User: The target is an XRE-family HTH-type transcriptional regulator.
Target sequence: MIGYRIKELRKEKDITQKELATFLGLTPKMISFYEKEERFPPHDIILKLSDFFNVSTDYLLGKVNVKNIDNLSELELIENLNFSDDIKEALKLISELSPSSQEKMFKIAKVFLEEELNEKK
Starting binder: SDQLEALYNLITAMEASASAAIKEKEKDRLNREIIRELQKEMESEGEESESTKRKKREAERLQAQMNYYRKVKRESLERIRAIQAAMQ

Predicted structure:
């Protein structure tokens, strides 16, 4: 499990085994051993991988299937809010846009909401 | 109304999260570039130099900056959870 997850995370980050090894102070062969599960990474390497990839150690060890990151939690929170389905769907669609587009849209929305709140006093 | 204030606070938290994600992505790109340069330099020189030491420190600094922006995103999610709890 851990070897597969290391390989997938490395590919997602678009770095080679040599580059990962360089960052960790290891040889590329050791990274290959870990990814193939021919050797198990020691505790300090697991912690470095967790920090480098921004995932929990529980995720690396196969204890959970959810990476310890970000937007999945946001989508779940939006679904549980006490707003209309139309508002929730709009927020979900906006959350799928690039961060730059999201920032622009939210800044504009804040201006209109501030005006509406001021009118209602 | 309470719903309009909740929506405003939600949008504010989501904006902060998006801004942090922009900065995190920028730092990630720079970090990957410095790691690539470090790997090539170490391969050609075979040993640690002052240049490779500086690149290692820069990679660590960029990782810390990414971790900071990840914390900002986490704080934004905590604000959203508070809004959810207040709305029941």
């Amino acid at each position: 499990m851990i070897g597969y997850r290391i390989k997938e995370l490395r590919k997602e980050k678009d770095i080679t085994q040599k580059e990962l090894a360089t960052f960790l102070g290891l040889t590329p062969k050791m990274i290959s051993f870990y990814e193939k599960e021919e050797r198990f990474p020691p505790h300090d390497i697991i912690l470095k991988l967790s920090d480098f990839f921004n995932v929990s150690t529980d995720y690396l060890l196969g204890k959970v299937n959810v990476k310890n990151i970000d937007n999945l939690s946001e989508l779940e929170l939006i679904e549980n809010l006490n707003f209309s389905d139309d508002i929730k769907e709009a927020l979900k669609l906006i959350s799928e846009l690039s961060p730059s587009s999201q920032e622009k849209m939210f800044k504009i929305a804040k201006v209109f909401l501030e005006e509406e709140l001021n009118e209602k006093k | 109304s309470d719903q309009l204030e909740a929506l405003y606070n939600l949008i504010t938290a989501m904006e902060a999260s998006a801004s942090a994600a922009i900065k995190e992505k920028e730092k990630d790109r720079l970090n990957r570039e410095i790691i690539r340069e470090l790997q090539k330099e170490m391969e050609s020189e075979g040993e640690e130099s002052e240049s490779t030491k500086r690149k290692k420190r820069e990679a660590e600094r960029l990782q810390a900056q990414m971790n900071y922006y990840r914390k900002v995103k986490r704080e934004s999610l905590e604000r959203i959870r508070a809004i959810q709890a207040a709305m029941q």

Reply: All structures and binding effects discussed here are computed, not measured.

User: Is E15N/S19G/I35E predicted to harm or help the complex?

Reply: Harm it. Binder Glu15 loses its salt bridge to target Lys110, and Ser19 its hydrogen bond to target Glu103. Replacing Ile35 forfeits contacts with target Glu19, Phe23 and Phe52, and the pose shifts. The starting design remains the reference.

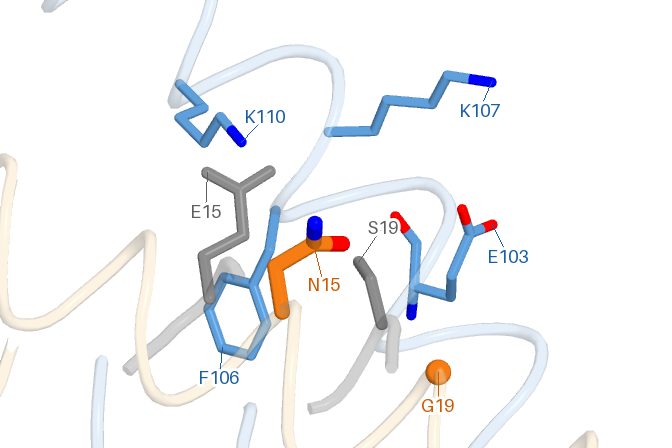
E15N/S19G, overlaid on the new pose, near target Glu103 and Lys110, with old side chains gray, new ones orange and target residues blue. In every panel, a dashed line is a polar contact in that particular model; the text follows the consensus of the predictions, so the two can differ.

User: Suppose L7F/R36W were introduced. What would happen to binding?

Reply: It is predicted to weaken. Binder Phe7 keeps leucine's partners, target Phe83 and Leu113. The likelier cost is at binder position 36, where uncharged tryptophan cannot maintain arginine's salt bridges to target Asp14 and Glu19.

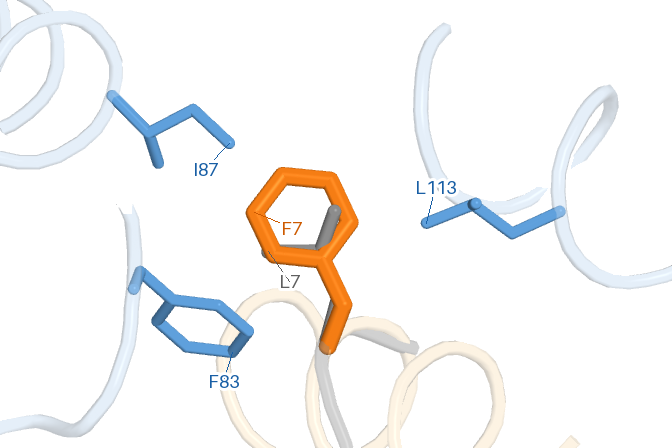
L7F beside target Phe83, Ile87 and Leu113.

User: Categorise the predicted effect of A18L/Q39D/Q63M on affinity.

Reply: Strongly affinity-reducing, with no reliable binding arrangement predicted. Leucine may crowd binder Ala18's place against target Pro99, Gln102 and Glu103. Asp39 might repel target Glu19, and Met63 lacks glutamine's ability to hydrogen-bond to the backbone of target Asp51.

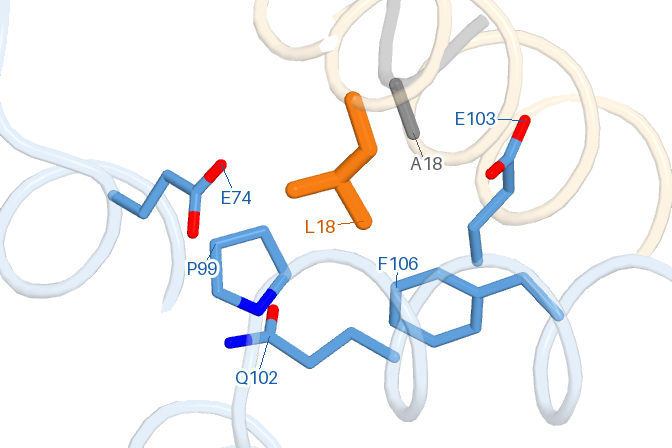
A18L among target Pro99, Gln102 and Glu103.

User: Is S1W/Y8R/M14Y harmful or helpful?

Reply: Very harmful in the prediction, which finds no dependable pose. Binder Ser1 only grazes the target, while Met14 meets target Leu91 and Phe106. Tyr8 covers target Lys110, Leu113 and Leu117 and hydrogen-bonds to Glu114, so losing its ring is a plausible, unproven cause.

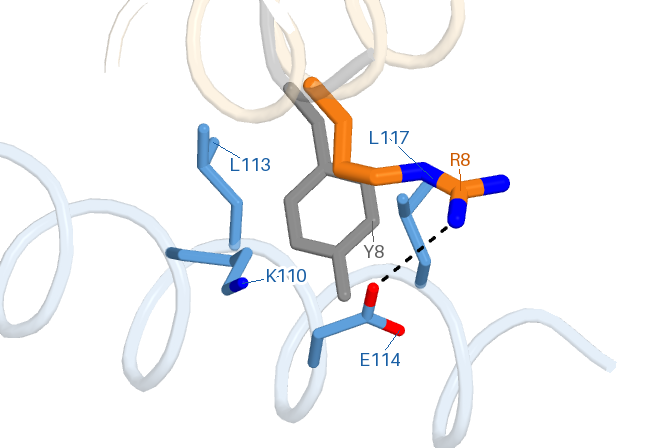
Y8R near target Lys110, Leu113, Glu114 and Leu117.

User: What would happen with A6S/E24Y?

Reply: Predicted binding weakens sharply, and the binder's placement becomes uncertain. Binder Ala6 and Glu24 only brush target Phe83 and Asn54 respectively, so their contacts don't explain this.

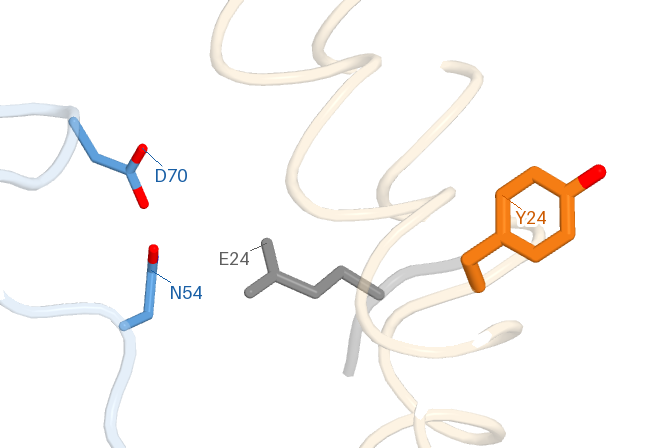
E24Y, overlaid on the earlier pose, near target Asn54 and Asp70.

User: How would you categorise M14Y/M87Q?

Reply: Affinity-enhancing, by prediction, making this the reference. Binder Tyr14 keeps target Leu91 and Phe106 and also reaches Ile78, perhaps filling that hydrophobic patch better. Gln87 gives up methionine's contacts with target Asn82 and Phe83, while binder Glu24 gains a salt bridge to target Lys13. Neither mutation is isolated.

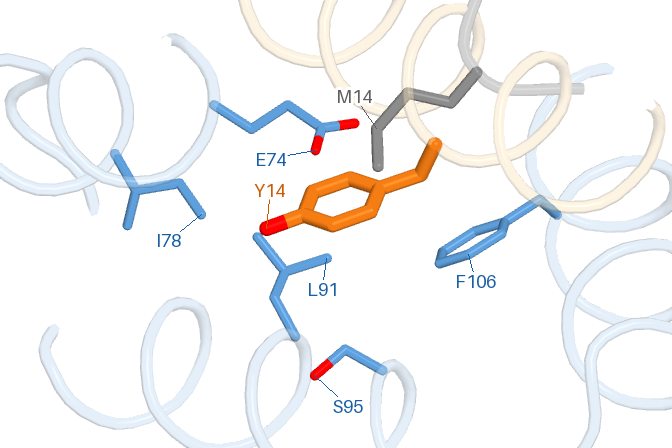
M14Y among target Ile78, Leu91 and Phe106.

User: Does I11P/I22L harm or help?

Reply: It does severe harm to predicted binding. Binder position 11 loses target Phe106 and Lys110, and proline probably distorts the first helix. Binder Leu22 retains target Ser100 but loses Pro99 and Glu103.

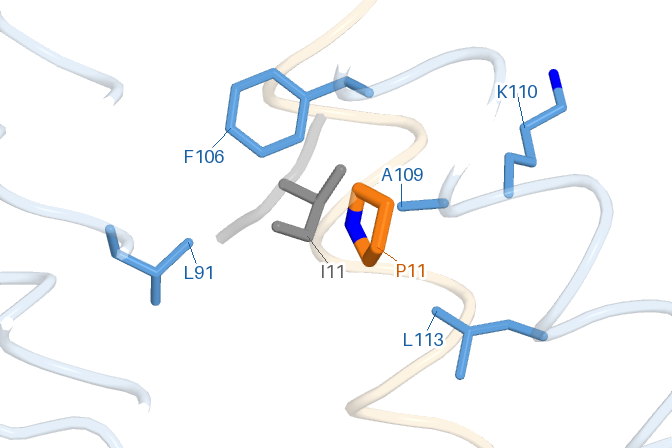
I11P near target Phe106, Lys110 and Leu113.

User: Suppose L10V/Y14M/N31Q/Q39I were introduced?

Reply: Binding is expected to improve, so this becomes the reference. Binder Ile39 lies against target Lys18, Glu19 and Thr22, where glutamine's contact had become marginal, plausibly covering their nonpolar portions. Val10 trades target Ile78 for Leu81, Met14 loses target Leu91, and Gln31 keeps target Phe23 but loses Phe52. The binder evidently doesn't require Tyr14.

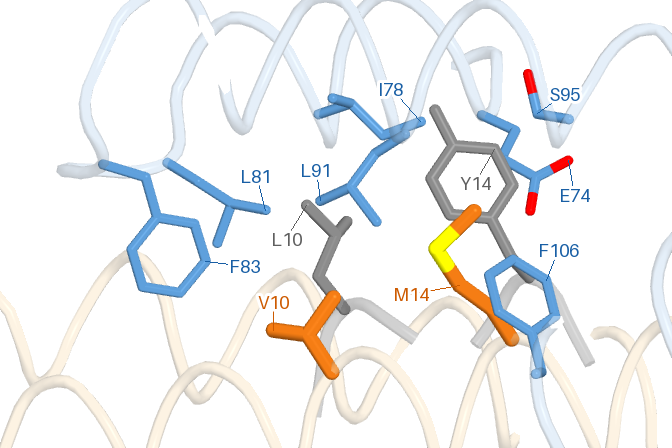
Y14M/L10V among target Ile78, Leu81, Phe83 and Phe106.

User: Which category fits E5Y/L7F/E43L?

Reply: Predicted to be affinity-reducing. Binder Tyr5 settles against target Leu117, and Phe7 adds target Ile87 and Leu91. However, replacing binder Glu43 removes a salt bridge to target Lys18, which may outweigh the extra hydrophobic contact.

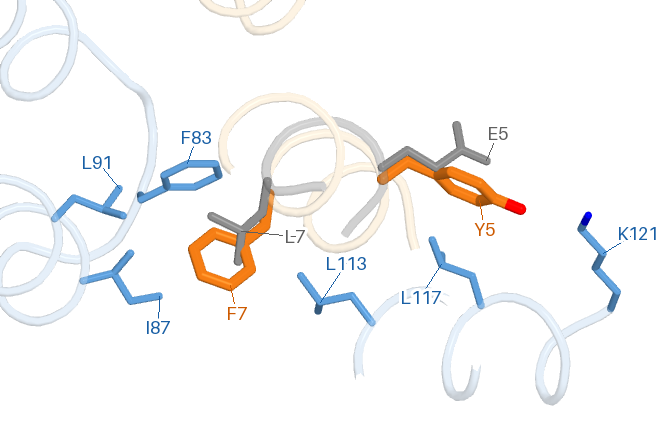
L7F/E5Y near target Phe83, Ile87, Leu91 and Leu117.

User: Is E15R/N67K/R70N/L77I harmful or helpful?

Reply: Harmful, as modelled. Binder Arg15 pairs with target Glu103 but puts positive charge beside Lys107 and Lys110. Lys67 gains a salt bridge to target Asp51, whereas Asn70 loses arginine's hydrogen bond to that residue's backbone. Ile77 loses target Glu74.

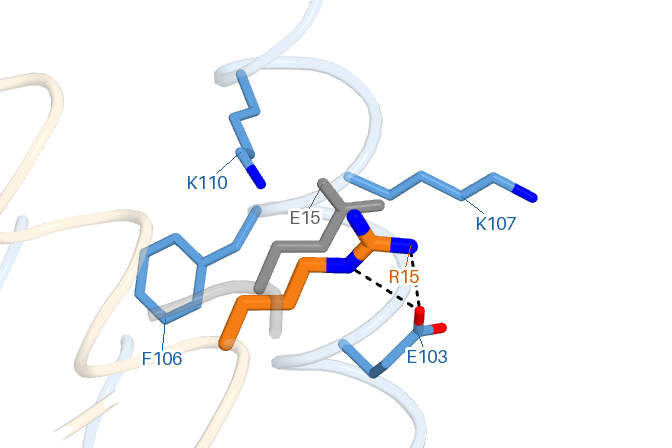
E15R among target Glu103, Lys107 and Lys110.

User: What would E15Y/I35N/R70S/R74K do?

Reply: Binding is predicted to weaken greatly. Binder Tyr15 touches target Lys110 without glutamate's salt bridge. Polar Asn35 abandons target Glu19, Thr22 and Phe23, and short Ser70 no longer reaches target Asp51 or Asn54. Binder position 74 had little contact to lose.

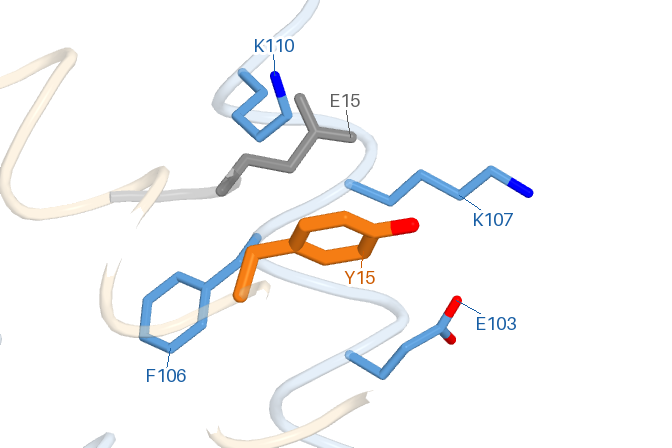
E15Y beside target Phe106, Lys107 and Lys110.

User: Categorise E15Q/A21K/I80V.

Reply: Affinity-reducing, according to the prediction. Binder Gln15 offers target Lys110 a hydrogen bond in place of a salt bridge. Smaller Val80 loses target Leu77 and only skims Leu81, while Lys21 preserves alanine's contact with target Pro99.

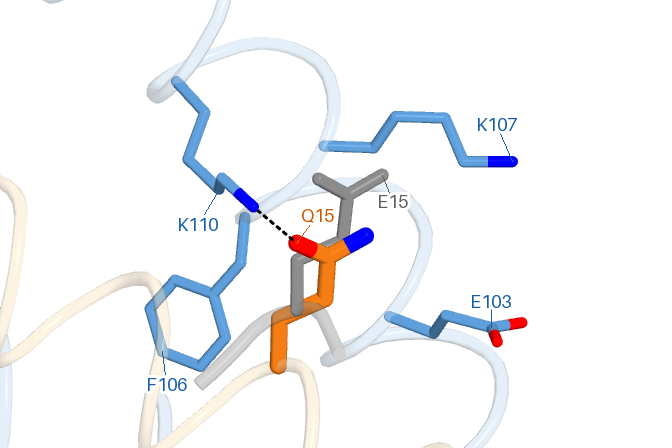
E15Q near target Glu103, Phe106 and Lys110.

User: Does Q3N/T12D/N67A/Q87M harm or help?

Reply: Neither; the prediction is roughly neutral, and the reference stays. Binder Asp12 gains a salt bridge to target Lys110, and Met87 regains target Phe83. Perhaps offsetting this, binder positions 3 and 87 lose their hydrogen bonds to the backbone of target Asn82. Ala67 gives up only a faint contact.

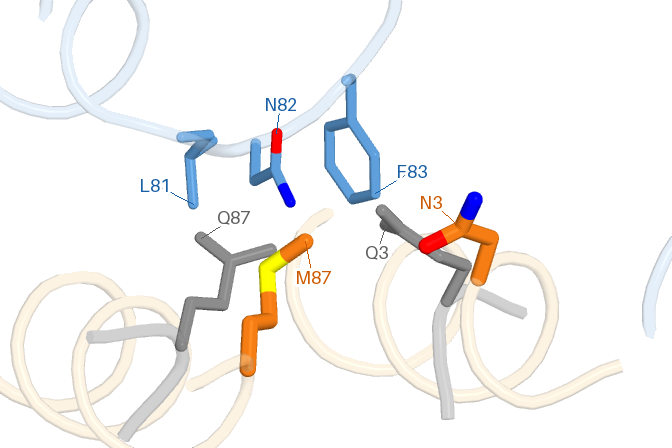
Q87M/Q3N beside target Asn82 and Phe83.

User: Suppose the binder carried Y8G/Q84K?

Reply: Its predicted binding would weaken. Glycine strips away binder Tyr8's broad contact and its hydrogen bond to target Glu114, and may loosen the helix. Binder Lys84 keeps target Asn80 and Leu81, adding a hydrogen bond, so Y8G is the likelier cause.

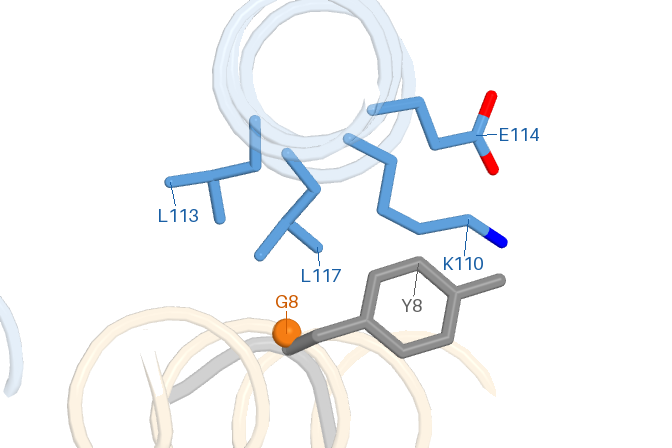
Y8G near target Leu113, Glu114 and Leu117.

User: How would you classify E5K/T12E/E15M/E24A?

Reply: As reducing predicted affinity. Binder Met15 loses the salt bridge to target Lys110 while Glu12 forms one, suggesting the two positions may not be interchangeable. Binder positions 5 and 24 are peripheral before and after.

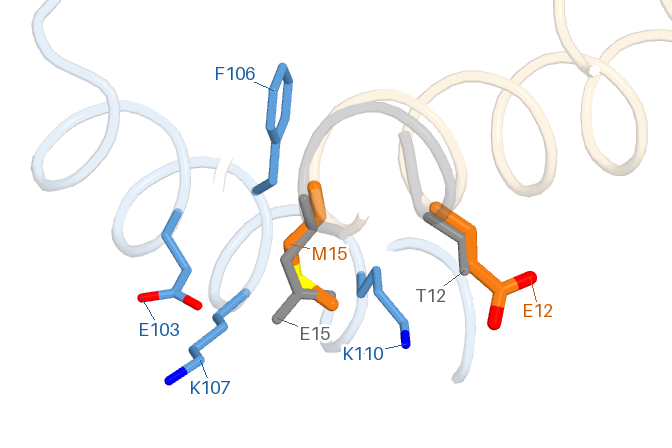
E15M/T12E near target Phe106, Lys107 and Lys110.

User: Is T12D/I22V/A59M harmful or helpful?

Reply: Helpful in the prediction, and it becomes the reference. Binder Asp12 joins Glu15 in pairing with target Lys110. Longer Met59 rests against target Phe23, which alanine hardly reached, and Val22 keeps target Pro99 and Ser100 but loses Glu103. T12D also appeared in a neutral mutant, so it cannot take sole credit.

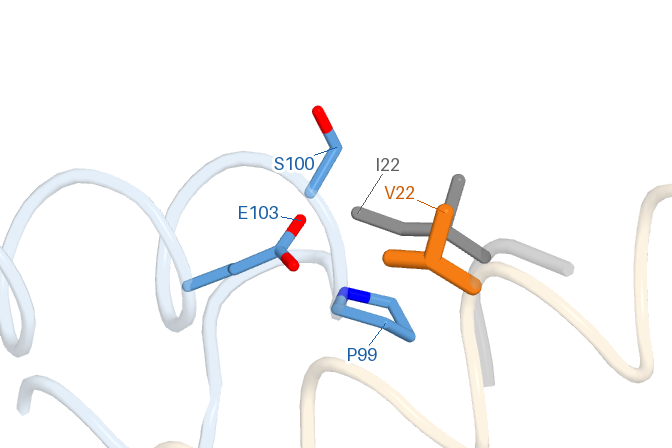
I22V beside target Pro99, Ser100 and Glu103.

User: What would happen with E43D/I80Q/Q87A?

Reply: Binding is expected to weaken. Binder Asp43 preserves the salt bridge to target Lys18, so the cost probably lies elsewhere. Polar Gln80 largely withdraws from target Leu77 and Leu81, and Ala87 loses the hydrogen bond to target Asn82's backbone.

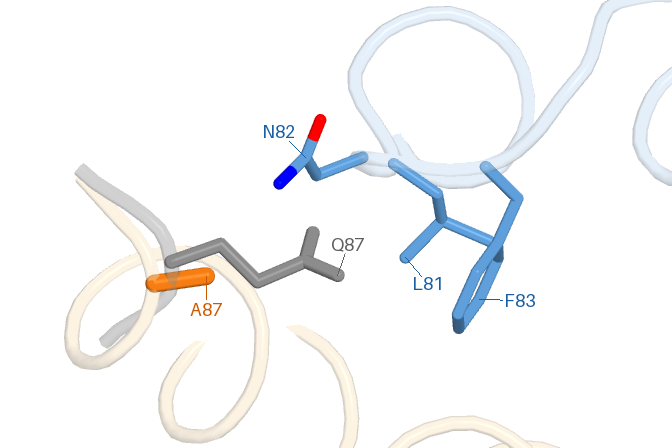
Q87A near target Leu81, Asn82 and Phe83.

User: Which design is best overall?

Reply: The current reference, predicted to bind far better than the starting design, with a confidently modelled interface. It carries L10V/T12D/I22V/N31Q/Q39I/A59M/M87Q, with position 14 back to methionine.
Final binder: SDQLEALYNVIDAMEASASAAVKEKEKDRLQREIIRELIKEMESEGEESESTKRKKREMERLQAQMNYYRKVKRESLERIRAIQAAQQ

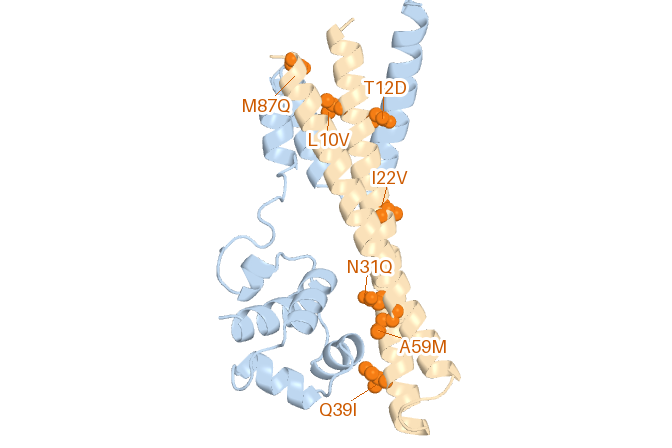
The final complex, with the target pale blue, the binder pale orange and side chains differing from the start as orange spheres.

User: What does this target want from a binder?

Reply: The predictions favor a hydrophobic face on the binder's first helix. Leu7, Val10, Ile11 and Met14 cover the target surface around Phe83, Leu91, Phe106 and Leu113, while Tyr8 combines a broad ring with a hydrogen bond to target Glu114. Nonpolar binder Ile35, Ile39 and Met59 suit the patch around target Thr22 and Phe23, and binder Ile80 suits target Leu77 and Leu81.

They also favor complementary charges: acidic binder residues at 12 and 15 for target Lys110, another at 43 for target Lys18, and Arg36 for target Glu19. Binder Gln3 and Arg70 supply hydrogen bonds to the target backbone.

The predictions disfavor replacing binder Glu15 or Tyr8, polar residues at 35 or 80, proline at 11 and possibly bulk at 18. Every mutant combines several mutations, so these preferences for individual positions remain inferences.